# Design review: a nanobody against a bacterial anti-sigma factor antagonist

The starting design was a 121-residue nanobody with no reliably predicted position on its target, a bacterial anti-sigma factor antagonist. All structures and binding outcomes here were computed, and none was measured.

Target sequence: MSSLSFLEKTYLNWSVLSVDGQIDSKTVGEFKEALDQKLLTSKCLAIDLTLVRFMSSAGLRALLVLHHQTSSQGLSLVFVGINEDIQDVMRVTGFHQHFTLVSSLDELQPAVQ

Starting nanobody: QVQLVESGGGLVQAGGSLRLSCAASGFTYPFPQMHWYRQAPGKEREWVAAISGRSGYTHYADSVKGRFTISRDNAKNTVYLQMNSLKPEDTAVYYCNVEEFSPGDDIYDYWGQGTQVTVSA

Predicted complex (target, then binder):
Amino acid sequence: MSSLSFLEKTYLNWSVLSVDGQIDSKTVGEFKEALDQKLLTSKCLAIDLTLVRFMSSAGLRALLVLHHQTSSQGLSLVFVGINEDIQDVMRVTGFHQHFTLVSSLDELQPAVQ
Amino acid sequence: QVQLVESGGGLVQAGGSLRLSCAASGFTYPFPQMHWYRQAPGKEREWVAAISGRSGYTHYADSVKGRFTISRDNAKNTVYLQMNSLKPEDTAVYYCNVEEFSPGDDIYDYWGQGTQVTVSA
Repeated sequence: MSSLSFLEKTYLNWSVLSVDGQIDSKTVGEFKEALDQKLLTSKCLAIDLTLVRFMSSAGLRALLVLHHQTSSQGLSLVFVGINEDIQDVMRVTGFHQHFTLVSSLDELQPAVQ
Repeated sequence: QVQLVESGGGLVQAGGSLRLSCAASGFTYPFPQMHWYRQAPGKEREWVAAISGRSGYTHYADSVKGRFTISRDNAKNTVYLQMNSLKPEDTAVYYCNVEEFSPGDDIYDYWGQGTQVTVSA
């Protein structure tokens, strides 16, 4: 089981967390912790999942939890580069109706606070 | 009802091969992610391999990389585990597993009954 790699940067006033690796039962804890840290320090979050090919159900739940947390705190959240398998699951469950999704960082508009 | 039925287990000598099948039915989502797990006597159940839904992306535990191949036939709702270069350490009950999302609520885990694989030295 490989660990995750994280890259952080600022882009157009978004606090960007880029994730490289697979979100599975062994790595989902690391993923949740990274999301929690970003939530503590940022008002406009972009989670870049372009390099994530596989995400377990626990990982998908972590995205939903983050969405609820940001919504309850009035924070902005966008997901970047989610692949077709994950988007299909979001569509079936109705999760996509709540999320802001873009295909790449280049599609982001400047964050509004 | 979701049902998962494993087959293809048996006794094989070290260095041999087996092909496991997992027939799945009753899912509301047409391309669920599917997994193989195994549990050796006296050990915790461990993850072996996964295959994603539509794209068919595969992912393996380090202990089986290069020896095991997971695949799926979506027309038959069946997932396979081709196990080559088997070792005595691969002896276990092998389970297939599916996680299913329901609209507006929880993620559910479904498990098959398991199929025994025994690799003799």

Residues are numbered sequentially along each chain, not by an antibody scheme. Each trial mutated the best design so far, called the reference, and was compared with it.

## Trial 1: Y29N

Predicted binding of the Y29N variant was about level with the starting design, which remained the reference. The mutation put a small amide in place of a CDR1 aromatic ring, but neither version settled on the target, leaving no contacts to compare.

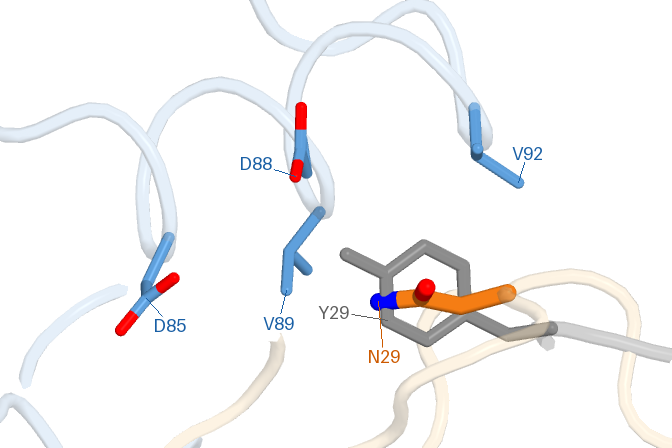
Y29N is shown with the old side chain in gray, the new one in orange, and target Asp85, Asp88, Val89 and Val92 in blue. These views use one predicted model apiece and draw its polar contacts as dashes; the discussion ignores those that don't recur across predictions.

## Trial 2: Q33W and S52T

Together, Q33W and S52T produced tighter predicted binding, and both were carried forward. The nanobody now took up a defined position. In CDR1, Trp33 lay against target Phe54, Asp85, Ile86 and Val89, while Thr52 in CDR2 touched target Asp85 and hydrogen-bonded to it. An indole plausibly suited this largely hydrophobic patch better than glutamine, and threonine's extra methyl may have steadied its hydroxyl. Neither mutation was tested alone.

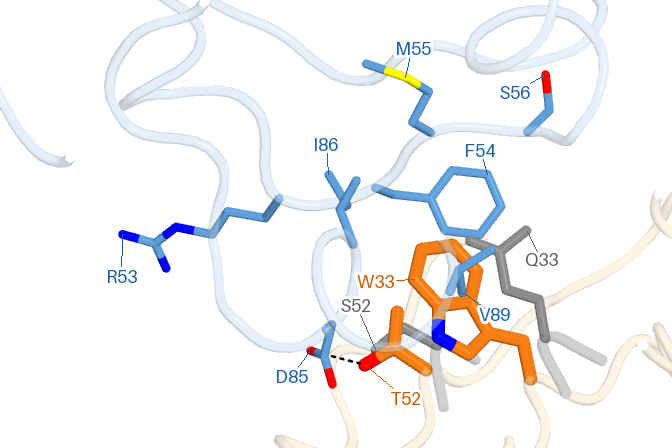
Q33W and S52T are shown with target Phe54, Asp85, Ile86 and Val89.

## Trial 3: Y57L

With Y57L swapped in, the nanobody ended up a far weaker predicted binder, and the mutation was dropped. Tyr57 in CDR2 had rested against target Arg53 and Phe54, whereas the leucine variant could not be placed reliably. A flat ring may have suited those guanidinium and phenyl groups better than a branched aliphatic chain.

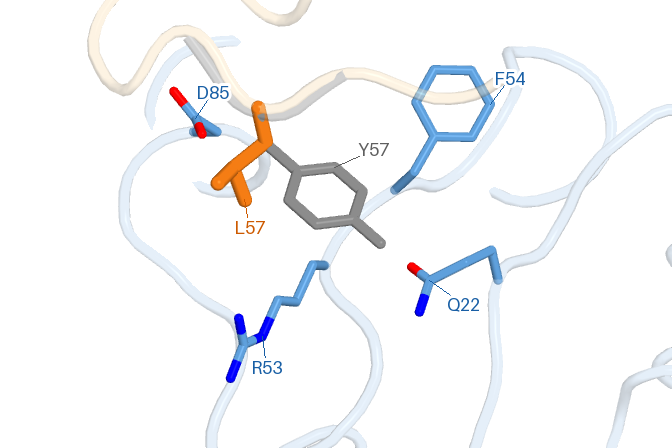
Y57L is overlaid on the reference pose beside target Gln22, Arg53, Phe54 and Asp85.

## Trial 4: R54K, H59R and I107P

Benchmarked against the reference, the variant with R54K, H59R and I107P ranked far lower for predicted binding and was discarded. In CDR2, Arg54 had formed salt bridges with target Glu84 and Asp88, and His59 had met target Gln22, Asp24 and Phe54, hydrogen-bonding to the aspartate. Ile107 in CDR3 had only grazed target Ser57. The variant lost its defined position. Lysine's shorter reach, arginine's bulk or proline's backbone constraint could each have contributed.

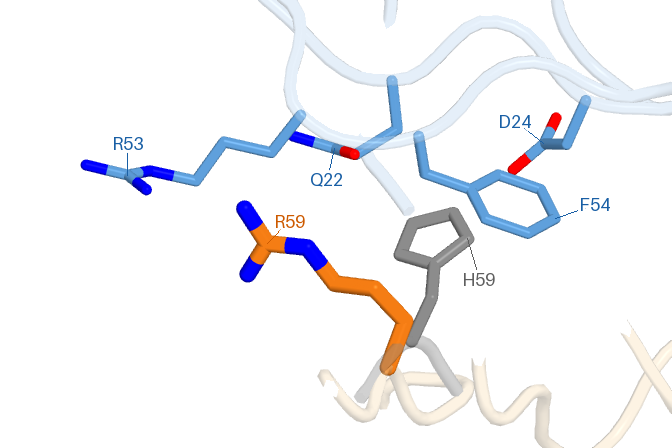
H59R is shown with target Gln22, Asp24, Arg53 and Phe54.

## Trial 5: I107F

I107F registered as making little difference to predicted affinity and was not kept. Where isoleucine had brushed target Ser57, the larger phenylalanine lay against target Ser57, Leu60 and Arg61. The added contact brought no evident benefit.

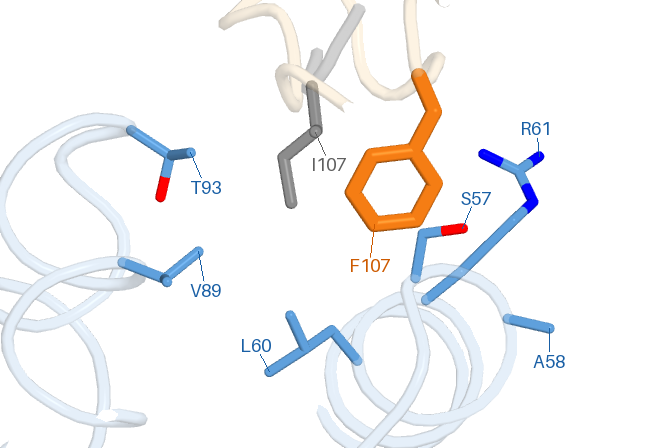
I107F is shown with target Ser57, Leu60 and Arg61.

## Trial 6: Y29D, T52S and S55T

The combination of Y29D, T52S and S55T badly hurt predicted binding and was rejected. Binder Tyr29 had covered target Val92, and binder Thr52 and Ser55 had both hydrogen-bonded to target Asp85. No dependable pose remained. A carboxylate beside valine may have been unfavorable, or shifting methyl groups may have disturbed CDR2, but the causes could not be separated.

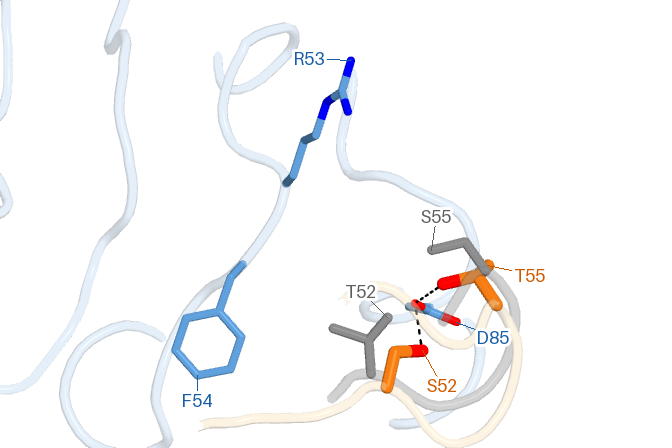
T52S and S55T are shown with target Arg53, Phe54 and Asp85.

## Trial 7: S55R and D105Q

For S55R with D105Q, the binding prediction was near parity, so the reference stood. Binder Arg55 gave up serine's side-chain hydrogen bond to target Asp85, kept the backbone one, and formed a salt bridge with target Glu84. The backbones of binder Gly53 and Gly56 also bonded to Asp85, while binder Tyr57 exchanged target Phe54 for Asn83.

In CDR3, Asp105 had lacked a steady partner, whereas Gln105 reached target Leu64 and Phe95 and bonded through its backbone to target Arg61. The gains and losses may have offset one another.

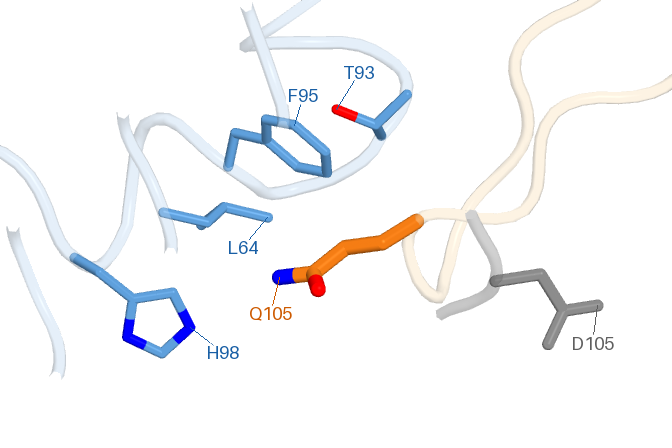
D105Q is shown with target Leu64, Thr93, Phe95 and His98.

## Trial 8: I107Q

I107Q left predicted binding essentially unaltered and was set aside. Glutamine skimmed target Ser57, as isoleucine had, and also target Arg61, while binder Pro103 gained contact with target Thr93 and Phe95. Tolerance of both an amide and an aromatic ring suggested that this position was peripheral.

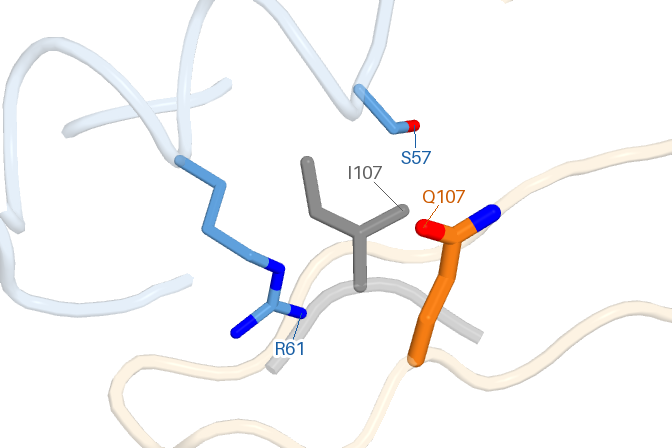
I107Q is shown with target Ser57 and Arg61, with the earlier binder overlaid on the new pose.

## Trial 9: D105H and I107Y

With D105H and I107Y swapped in, the nanobody was predicted to bind much like the reference, and neither was retained. Binder His105 met target Leu64 and binder Tyr107 leaned on target Arg61, where their predecessors had made little or no contact. Again, larger side chains in this stretch of CDR3 added contact without apparent advantage.

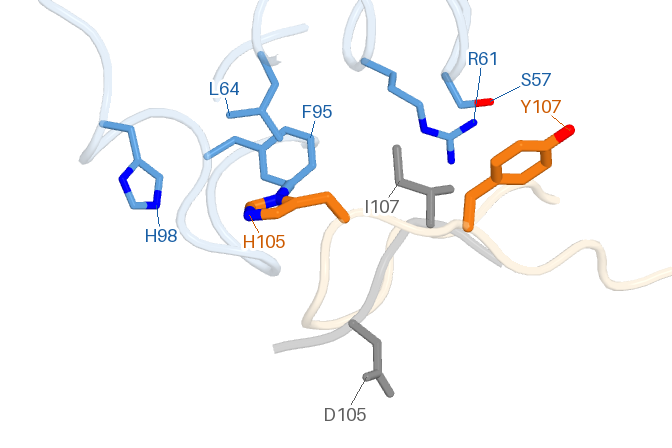
D105H and I107Y are shown with target Ser57, Arg61 and Leu64, with the earlier binder overlaid on the new pose.

## Trial 10: S55R, F101L and D105A

Against the reference, the variant with S55R, F101L and D105A ranked far higher for predicted binding, and all three were carried forward. In CDR3, Phe101 had touched target Val89 and Thr93, whereas Leu101 sat among target Ser57, Leu60, Thr93 and Phe95. Binder Ala105 gained a backbone hydrogen bond to target Arg61. Binder Arg55 again paired with target Glu84, and more of the CDR2 backbone engaged target Asp85.

Similar polar contacts had appeared in trial 7 without a gain, so a better fit of leucine in the hydrophobic patch was one plausible explanation. Alanine at 105 was also new, however, and no single mutation could be credited.

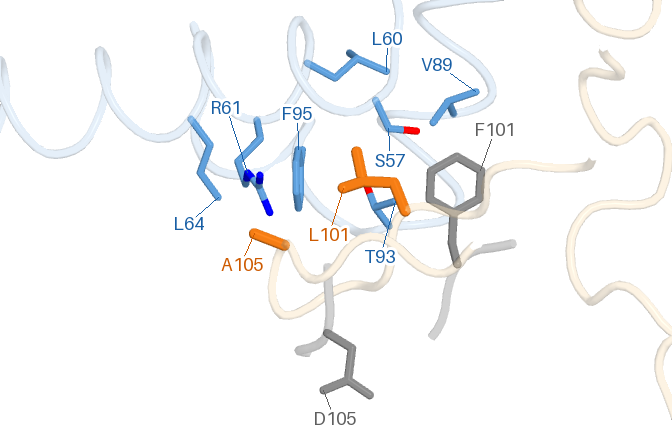
F101L and D105A are shown with target Leu60, Arg61, Thr93 and Phe95, with the earlier binder overlaid on the new pose.

## Trial 11: H35F and L101T

H35F with L101T was flagged for a large predicted loss of affinity and was dropped. His35 in CDR1 had contacted target Phe54, and binder Leu101 had occupied the patch around target Leu60 and Phe95. The variant found no clear position. Short, polar threonine may have covered that patch poorly, or the new phenylalanine may have crowded its neighbors.

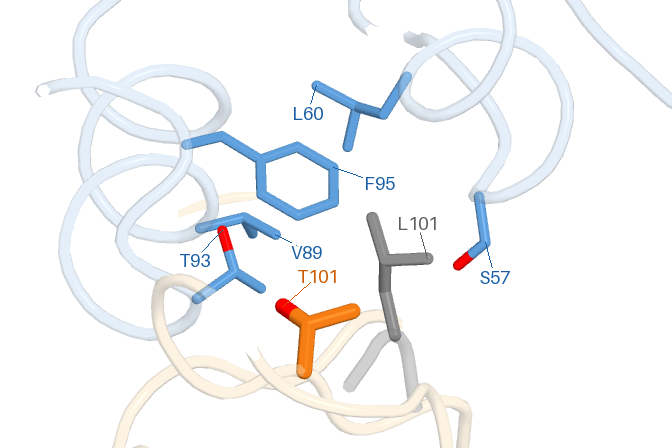
L101T is overlaid on the reference pose beside target Ser57, Leu60, Thr93 and Phe95.

## Trial 12: W33Y and L101T

Pairing W33Y with L101T severely hurt predicted binding, and the reference was unchanged. Both mutations shrank side chains that had covered hydrophobic surface, including target Phe54, Ile86 and Val89 beneath binder Trp33, and the pose became uncertain. L101T was shared with the preceding trial, which made it a suspect, but it was never tested alone.

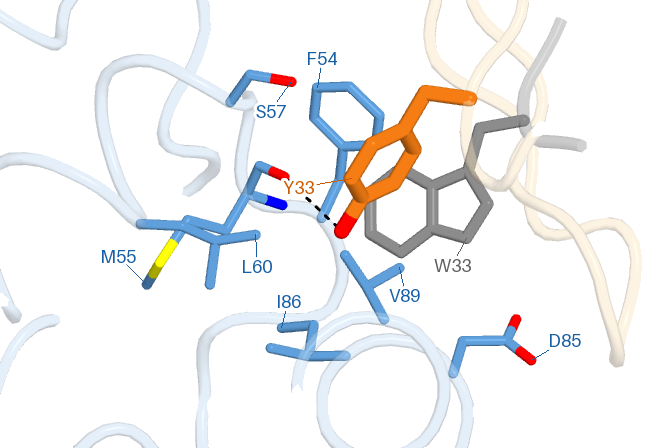
W33Y is shown with target Phe54, Asp85, Ile86 and Val89.

## Trial 13: T52K

For T52K, the predicted result was a large loss of binding, so threonine stayed. Binder Thr52 had fitted against target Phe54 and Asp85, hydrogen-bonding to the latter. With lysine, no convincing pose emerged despite the complementary charge. The site probably lacked room for a long side chain.

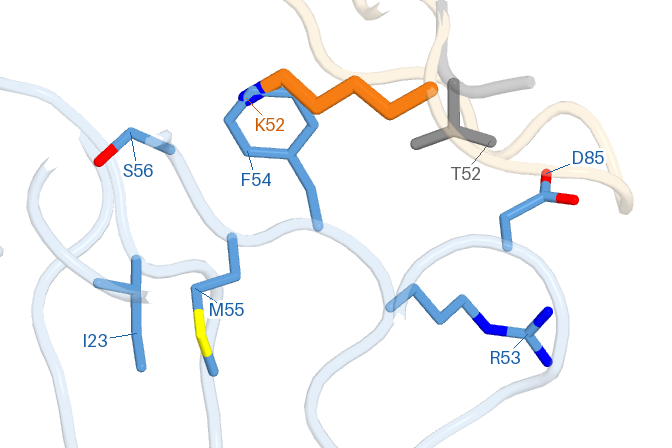
T52K is overlaid on the reference pose beside target Arg53, Phe54 and Asp85.

## Trial 14: F31P

F31P produced tighter predicted binding, and the variant became the reference. Neither residue at this CDR1 position made lasting contact with the target, but neighboring contacts changed. Binder Pro32 met target Val89, and binder Trp33 gained contact with target Ser56 and a hydrogen bond to the backbone of target Met55.

In exchange, binder Trp33 left target Asp85, binder His35 left target Phe54, and binder Arg54 lost its salt bridge to target Glu84. Proline may have helped indirectly, by restricting the loop to a shape that seated the tryptophan better.

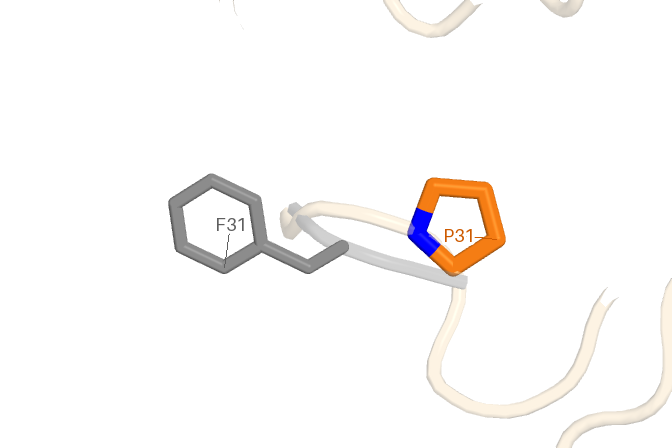
F31P is shown with the earlier binder overlaid on the new pose and no target residue close enough to draw.

## Trial 15: W33E

Swapping in W33E made the nanobody a far weaker predicted binder, and tryptophan was retained. Binder Trp33 had contacted target Phe54, Ser56, Ser57, Leu60, Ile86 and Val89 and bonded to Met55, but glutamate kept only the Phe54 contact. Binder Pro32, Gly53 and Arg55 also lost interactions, although binder Glu99 gained a hydrogen bond to the backbone of target Ser57. Removing the broad ring and putting a charge against hydrophobic surface probably both counted.

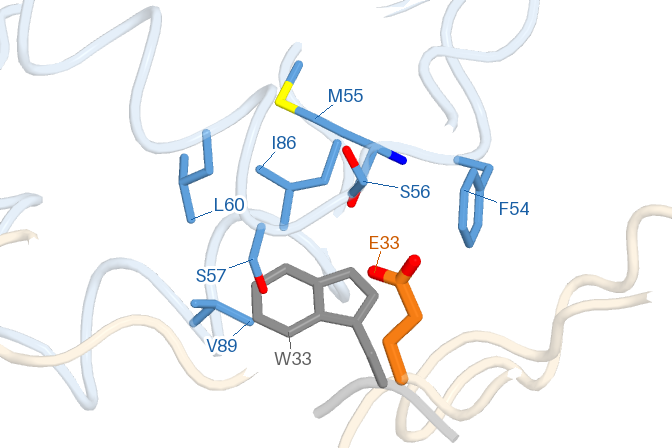
W33E is shown with target Phe54, Met55, Leu60, Ile86 and Val89.

## Trial 16: P32R, T52R and G53R

Compared with the reference, the variant with P32R, T52R and G53R ranked far lower for predicted binding and was discarded. Binder Pro32 had touched target Val89, while binder Thr52 and Gly53 had hydrogen-bonded to target Asp85. The variant had no reliable placement. As with T52K, bulk may have outweighed attraction to the acidic surface, though the arginines were not tested separately.

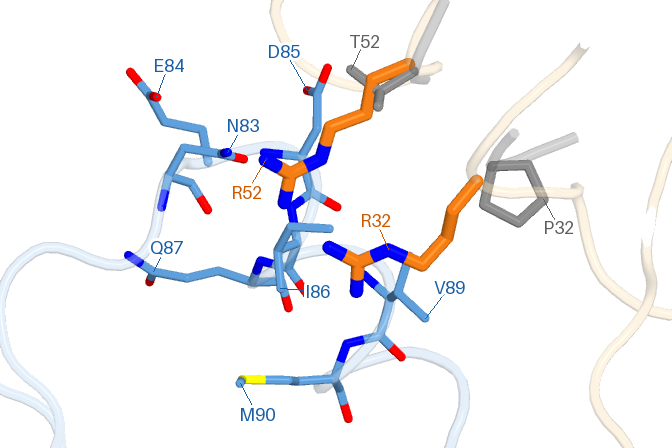
T52R and P32R are overlaid on the reference pose beside target Glu84, Asp85, Ile86 and Val89.

## The final design and what the target wants

The best design came from trial 14 and carried F31P, Q33W, S52T, S55R, F101L and D105A. Its predicted binding was far better than that of the starting design, and its interface was modelled with confidence.

Final nanobody: QVQLVESGGGLVQAGGSLRLSCAASGFTYPPPWMHWYRQAPGKEREWVAAITGRRGYTHYADSVKGRFTISRDNAKNTVYLQMNSLKPEDTAVYYCNVEELSPGADIYDYWGQGTQVTVSA

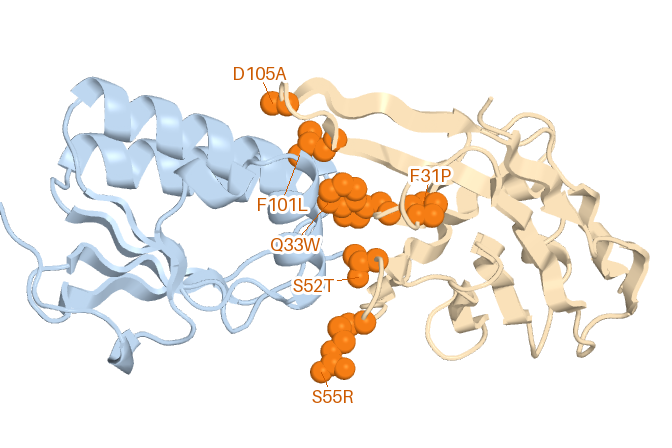
The final complex is shown with the target in pale blue, the binder in pale orange, and side chains that differ from the start as orange spheres.

The predictions favored hydrophobic cover from binder Trp33 over target Phe54, Leu60, Ile86 and Val89, accompanied by binder Leu101 against target Leu60 and Phe95. Proline at binder position 31 helped without steady contact, while binder Tyr29 and Pro32 covered target Val92 and Val89.

They also favored a CDR2 loop that surrounded target Asp85 with hydrogen bonds, from a compact Thr52 and the backbone of binder residues 53 to 56. Alongside, binder Arg54 and Arg55 paired with target Asp88 and Glu84, and binder His59 bonded to target Asp24. Tyrosine was strongly preferred to leucine at binder position 57.

Extra bulk at binder positions 105 and 107 brought no predicted gain. The changes the predictions argued against were an acidic residue at 33, long basic side chains at 52 and, less certainly, a small polar residue at 101.